The target is a response regulator, possibly a single domain of it.

Target sequence: MKTTMQQQDIALKVMIIDDDEFQIEFVSELLSELGIDQIISASGGQSGLNIFDKTQKKPDLLICDIQMPDIDGFEFMRALGERNYQGGVILMSGQGAKVLYTASLVAQLSRQNFLGTIEKPMQKTDLEKAIAQLLNP

Starting binder: QKKFSKEELIEAIKEELKEALKEFEESYKKGEFNPDGIKEIVKKNFEQVKKKIYDELGTDDEEEIRDIIIEALREFAYEN

Computed backbone of the complex, before any changes:
Amino acid sequence: MKTTMQQQDIALKVMIIDDDEFQIEFVSELLSELGIDQIISASGGQSGLNIFDKTQKKPDLLICDIQMPDIDGFEFMRALGERNYQGGVILMSGQGAKVLYTASLVAQLSRQNFLGTIEKPMQKTDLEKAIAQLLNP
Amino acid sequence: QKKFSKEELIEAIKEELKEALKEFEESYKKGEFNPDGIKEIVKKNFEQVKKKIYDELGTDDEEEIRDIIIEALREFAYEN
């Protein structure tokens, strides 16, 4: 049904921001399993903003850790709002629900296209759900 | 007119939002994530929080108000 006349349905550009290289690799592998090969990454919040600003084609999806030592996910969301980012956002945390639900509220206040919060470790199904929401709002 | 420090204003805003944040936490723990519920928390509390910020800082700038609320939520998130 939907597999025959589809064109460029997996041409998403994804940016991963996490200070843990293992997490970047782990999420990159999940994205590759879903057919997403345009992946950029940053190892911290400031690095992420610098790369975002220099990237001409902005990512369609941004996957951001909340706990980062330089610029945390809350400040990153604010910075994205200042930059009028139009793509989707997923927030990740290895911490409990309070951090995640508060980050969800901050994302809405920052006028972001918020696709969800995920406790680490991310599951493939979490990513599938968020991507489906991004493609069919 | 009493003037709060920025820190005191942030604490007052956290207190103003405390009940709403607990309701949201309970919904989140049940797996009932709802983006519209988040918007309703902001909408429900917006005028009271906006008035408090105006009374203390004299600002009705929507972006400045939003930034103050975000900082209060960020501080709330890291509390034990």

All structures and outcomes here are computed, not measured, with each change judged by how a model scores the predicted interface.

## Variant 1

Q: Binder F24 rests on target Y101, and binder R74 meets target F74 and forms a salt bridge with D72. What does F24Y+R74N do?

A: It comes out far behind the starting design, our first reference, in the prediction. The model cannot place the binder reliably, so the cause is unclear.

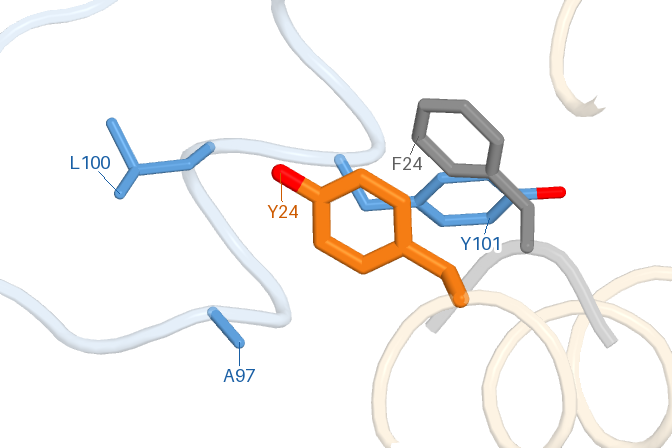
F24Y near target A97, L100 and Y101, with the old side chain gray, the new one orange and the target blue. Throughout, dashed lines are the polar contacts of just the one model drawn; the text counts only contacts that most of the models share.

## Variant 2

Q: Binder Y28 touches target A97, binder E63 pairs with target R111, and binder Y78 touches target F74 and hydrogen-bonds to D72. How does Y28F+E63W+Y78M fare?

A: The score is about level. F28 additionally reaches target L100 and Y101, while W63 and M78 keep only nonpolar contact. Added packing may offset the lost polar bonds.

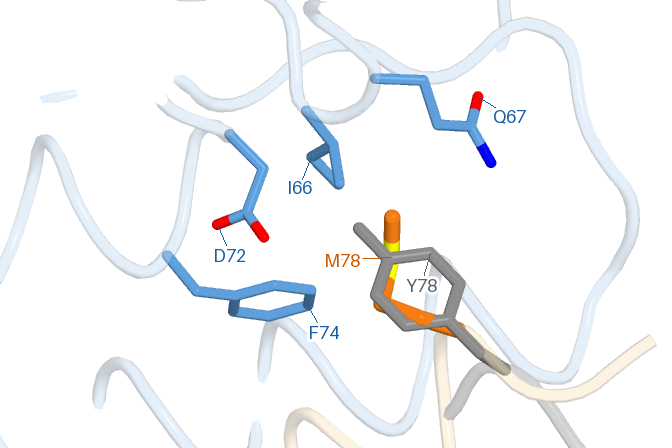
Y78M beside target I66, Q67, D72 and F74.

## Variant 3

Q: Binder loop residue F33 has no lasting contact, while I70 in helix 3 lies against target R78, V106 and L109. What about F33Y+I70M?

A: Predicted binding hardly changes. Y33 touches target L100 and hydrogen-bonds to E119, to no net benefit. M70 keeps isoleucine's partners, suggesting that another greasy side chain can serve.

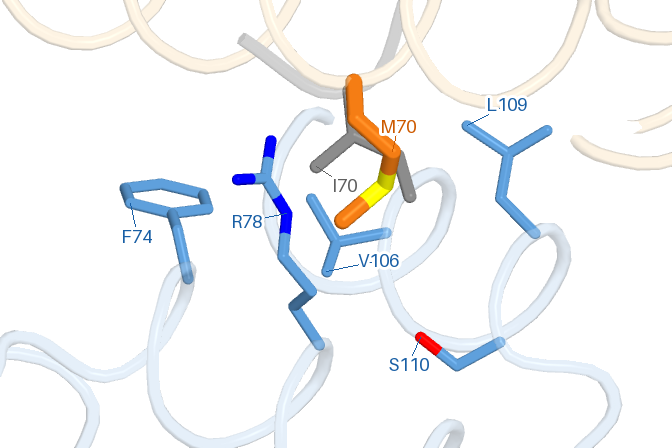
I70M among target F74, R78, V106, L109 and S110.

## Variant 4

Q: F33M+R74Y changes that free loop residue and the binder's partner for target D72 and F74. What follows?

A: The prediction is again about even. The binder shifts, and M33 remains unengaged. Y74 packs against target F74 and R78 and hydrogen-bonds to the F74 backbone, perhaps compensating for the missing salt bridge.

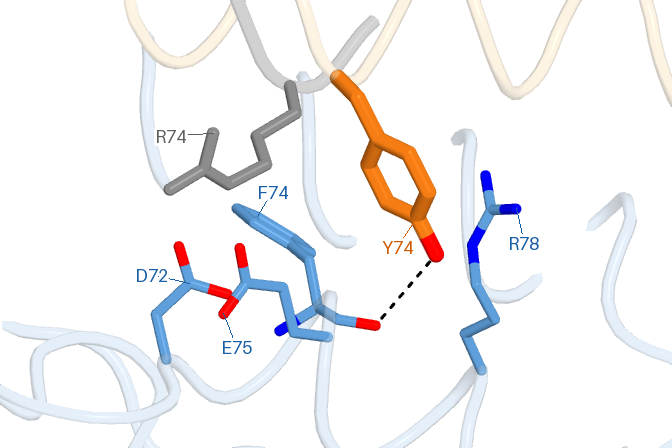
R74Y with target D72, F74, E75 and R78.

## Variant 5

Q: Binder I70 touches target R78, V106 and L109, binder E75 has no regular partner, and the backbone of binder E79 hydrogen-bonds to target K98. Where does I70F+E75R+E79S land?

A: It comes out ahead in the prediction and becomes the reference. F70 extends to target F74 and E75, S79 adds a hydrogen bond to target K98, and R75 stays free. The binder shifts, bringing its L21 onto target K98 and its F24 onto A97 and L100. The larger ring plausibly fills its site better, though no substitution is tested alone.

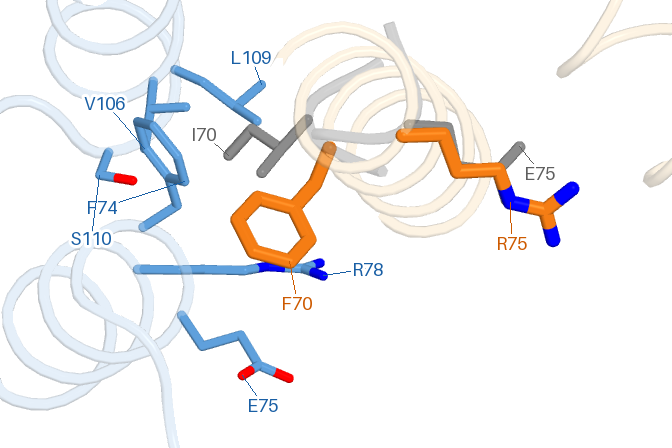
I70F and E75R, shown with target F74, E75, R78, V106, L109 and S110.

## Variant 6

Q: Binder E25 grazes target A97, and binder N45 in helix 2 hydrogen-bonds to target Y101. Does E25L+N45M matter?

A: The model sees little difference. The binder moves, and L25 covers target A97 and Y101 while M45 disengages. Gain and loss may cancel.

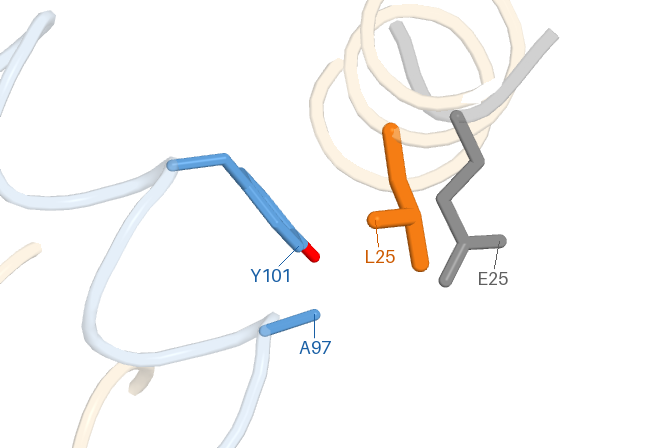
E25L near target A97 and Y101.

## Variant 7

Q: Binder F76 lies against target K98 and Y101, and both it and binder S79 hydrogen-bond to K98. What does F76Y+S79V bring?

A: Binding is predicted to be weaker. Y76 gains a hydrogen bond to target Y101 but loses its backbone bond to K98, where V79 keeps only the backbone bond. Looser anchoring of that lysine may explain the decline.

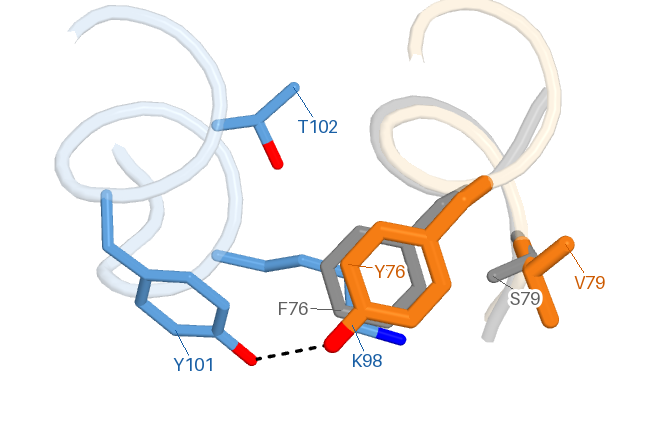
F76Y and S79V around target K98, Y101 and T102.

## Variant 8

Q: Binder F24 now spans target A97, L100 and Y101, and binder N45 bonds to Y101. How does F24Y+N45H compare?

A: It is inferior by the score. Y24 retains only target A97, and H45 merely brushes Y101. Both variants carrying F24Y have fallen behind, suggesting that a hydroxyl suits this nonpolar patch poorly.

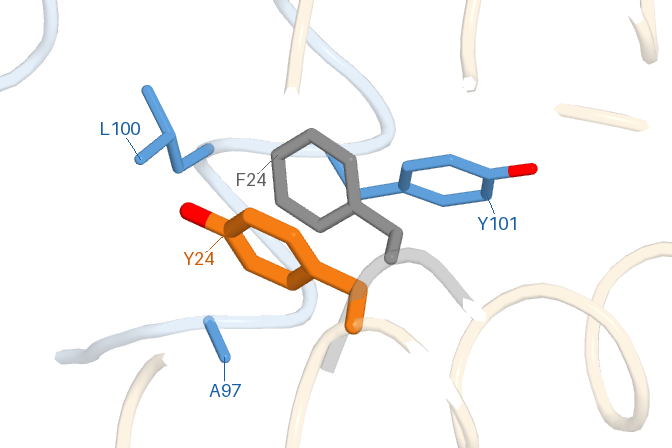
F24Y against target A97, L100 and Y101.

## Variant 9

Q: F24W+E25A enlarges the binder ring on target A97, L100 and Y101 and trims its neighbor, which skims A97. What happens?

A: The variant is much less likely to bind, by the model. W24 holds only target Y101, which A25 scarcely reaches. Tryptophan may be too bulky to settle where phenylalanine does.

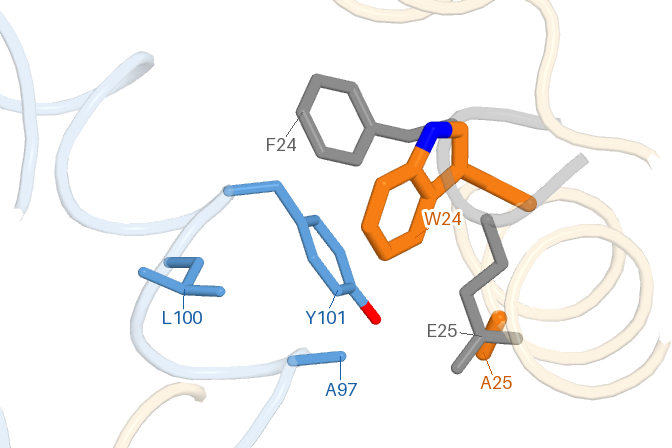
F24W and E25A by target A97, L100 and Y101.

## Variant 10

Q: Binder F33 still has no stable partner, and binder N45 touches and hydrogen-bonds to target Y101. What of F33G+N45H?

A: Predicted to bind more tightly, it becomes the reference. H45 preserves both interactions with target Y101, and G33 stays off the target, so the contacts do not explain the gain. N45H also appears in Variant 8, so its effect may depend on the accompanying substitution.

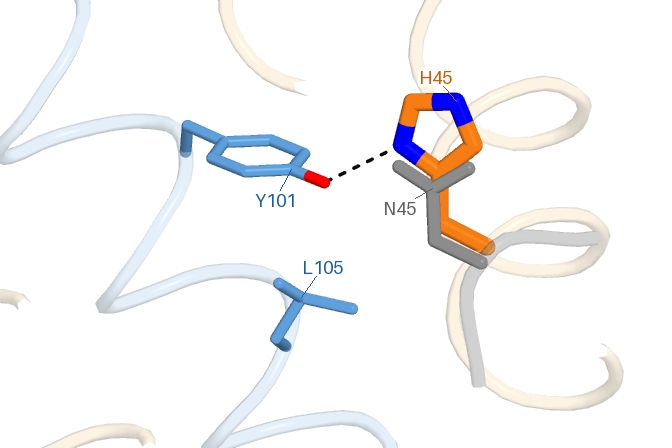
N45H beside target Y101 and L105.

## Variant 11

Q: Binder F46 covers target Q108 and L109, and binder D67 forms a salt bridge with target R78. How does F46K+D67V do?

A: It falls far behind in the prediction. K46 lies against target L105 and L109, and V67 loses contact. A charge among leucines is probably costly, and the broken salt bridge may add to that.

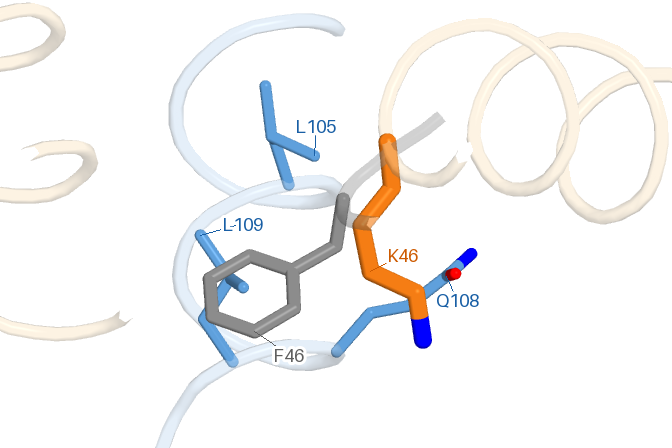
F46K near target L105, Q108 and L109.

## Variant 12

Q: Binder R66 and I69 touch target L109, with R66 near the like-charged target R111, and binder L73 sits on target L105 and V106. What results from R66Q+I69F+L73A?

A: The model rates it less likely to bind. Q66 removes the charge repulsion and F69 adds target L105, but A73 hardly reaches T102 and V106. Losing the leucine's bulk may outweigh those gains.

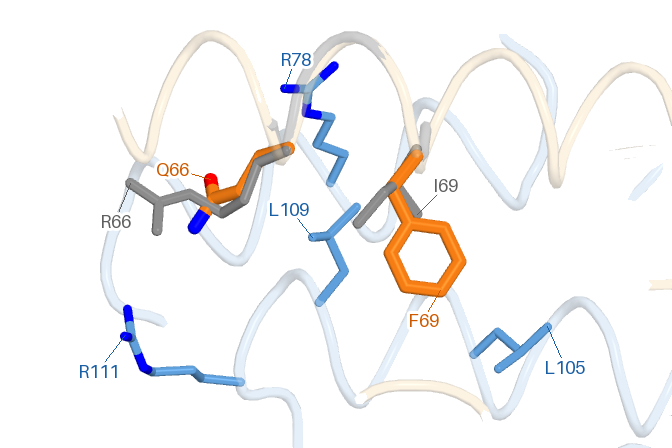
R66Q and I69F with target R78, L105, L109 and R111.

## Variant 13

Q: Binder E25 skims target A97, and binder I69 rests on target L109. What does E25M+I69W change?

A: Predicted binding is much weaker. M25 packs against target A97 and W69 keeps L109, which binder R66 releases. Crowding is a possible cause, since both variants with a ring at 69 trail their reference.

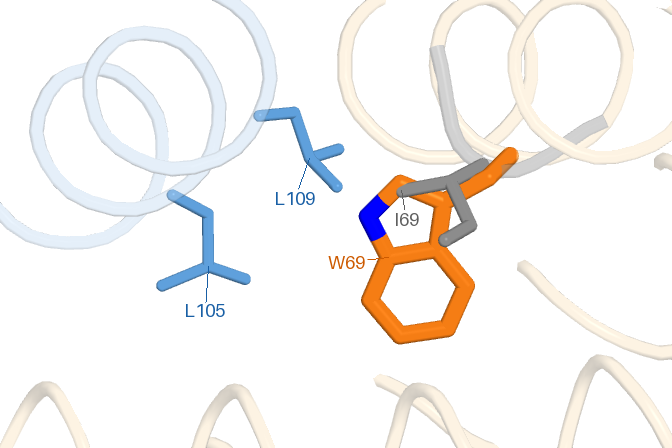
I69W next to target L105 and L109.

## Variant 14

Q: In helix 1, binder A20 brushes target Y101, and binder L21 lies on target K98 and Y101. How about A20S+L21R?

A: By the score, it is roughly a tie. S20 hydrogen-bonds to target Y101, and R21 keeps leucine's contacts but brings positive charge near K98. These effects may balance.

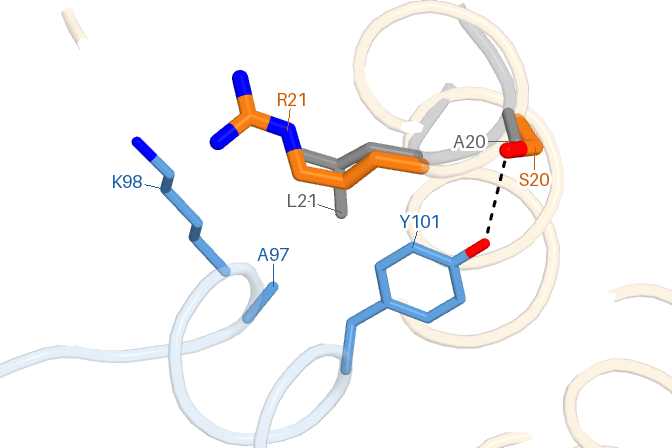
L21R and A20S facing target A97, K98 and Y101.

## Variant 15

Q: Binder V42 touches target S104 and L105, while binder F70 spans target F74, E75, R78, V106 and L109. Where does V42T+F70R stand?

A: It is far inferior by the score. T42 adds target Y101 and a hydrogen bond to Q108, but R70 gives up E75 and V106. A positive charge beside target R78 probably suits a site that accepts isoleucine, methionine and phenylalanine poorly.

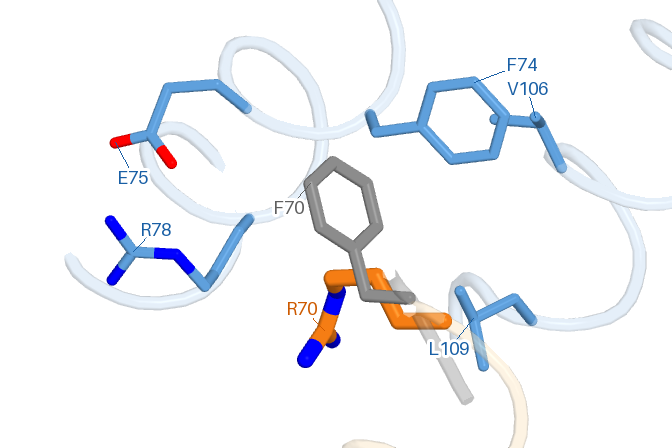
F70R among target F74, E75, R78, V106 and L109.

## Variant 16

Q: Binder I38 now lacks a lasting contact, while binder R74 pairs with target D72 and touches E75. What does I38Y+R74K do?

A: It is more likely to bind, by the model, and becomes the reference. Y38 reaches target L100, and K74 touches target F74 and forms salt bridges with D72 and E75. Either the added packing or the better charge pairing could be responsible.

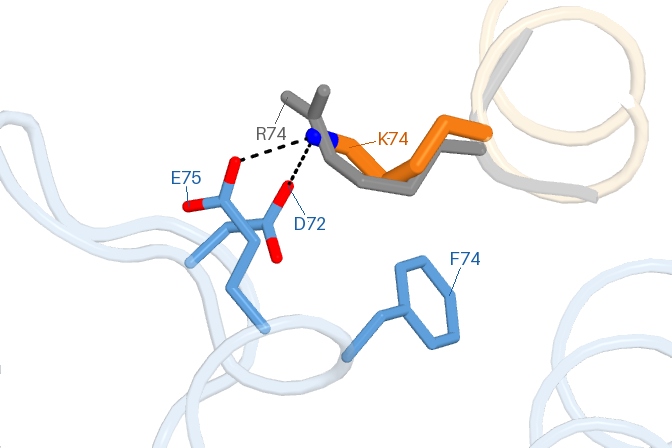
R74K with target D72, F74 and E75.

## Variant 17

Q: Binder L17 touches target Y101, binder F24 covers target A97, L100 and Y101, and binder F46 meets target Q108 and L109. What comes of L17A+F24A+F46Y?

A: It is predicted to bind far more weakly. Y46 adds target L105, but both alanines only graze Y101. Stripping the packing around that tyrosine is the likely cost.

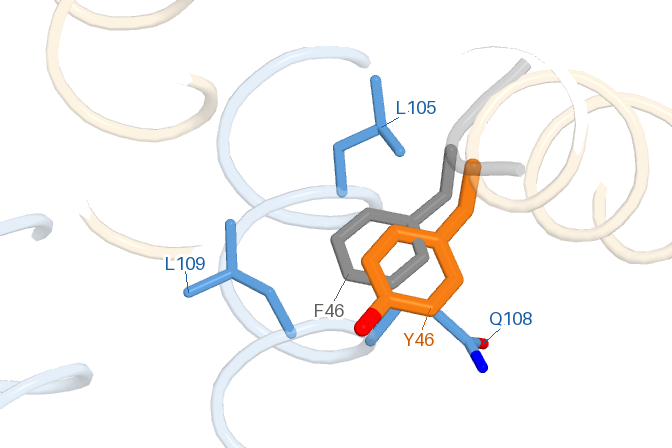
F46Y by target L105, Q108 and L109.

## The final design

Variant 16 is the best overall, far ahead of the start in the prediction and with a confidently modelled interface. It carries F33G+I38Y+N45H+I70F+R74K+E75R+E79S.

Final binder: QKKFSKEELIEAIKEELKEALKEFEESYKKGEGNPDGYKEIVKKHFEQVKKKIYDELGTDDEEEIRDIIFEALKRFAYSN

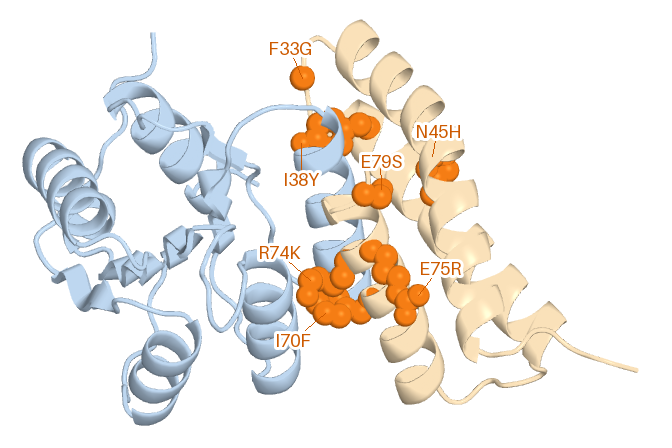
The final complex, with the target pale blue, the binder pale orange and the changed side chains as orange spheres.

## What the target wants

The predictions favor nonpolar cover along the target helix from A97 to L109. Binder L17, L21, F24 and F76 surround target Y101, with H45 supplying a hydrogen bond, while binder Y28 and Y38 cover target L100. Binder V42, F46, I69, F70 and L73 continue the packing across target L105, V106 and L109, with F70 reaching toward target F74 and R78.

Polar partners are favored at the edges: binder K74 for target D72 and E75, binder D67 for target R78, binder Y78 for target D72, and the backbone of binder F76 and S79 for target K98.

Although substitutions were always tested in groups, the predictions argue against replacing binder F24, placing positive charge at 46 or 70, putting a ring at 69, or shrinking L17 or L73 to alanine.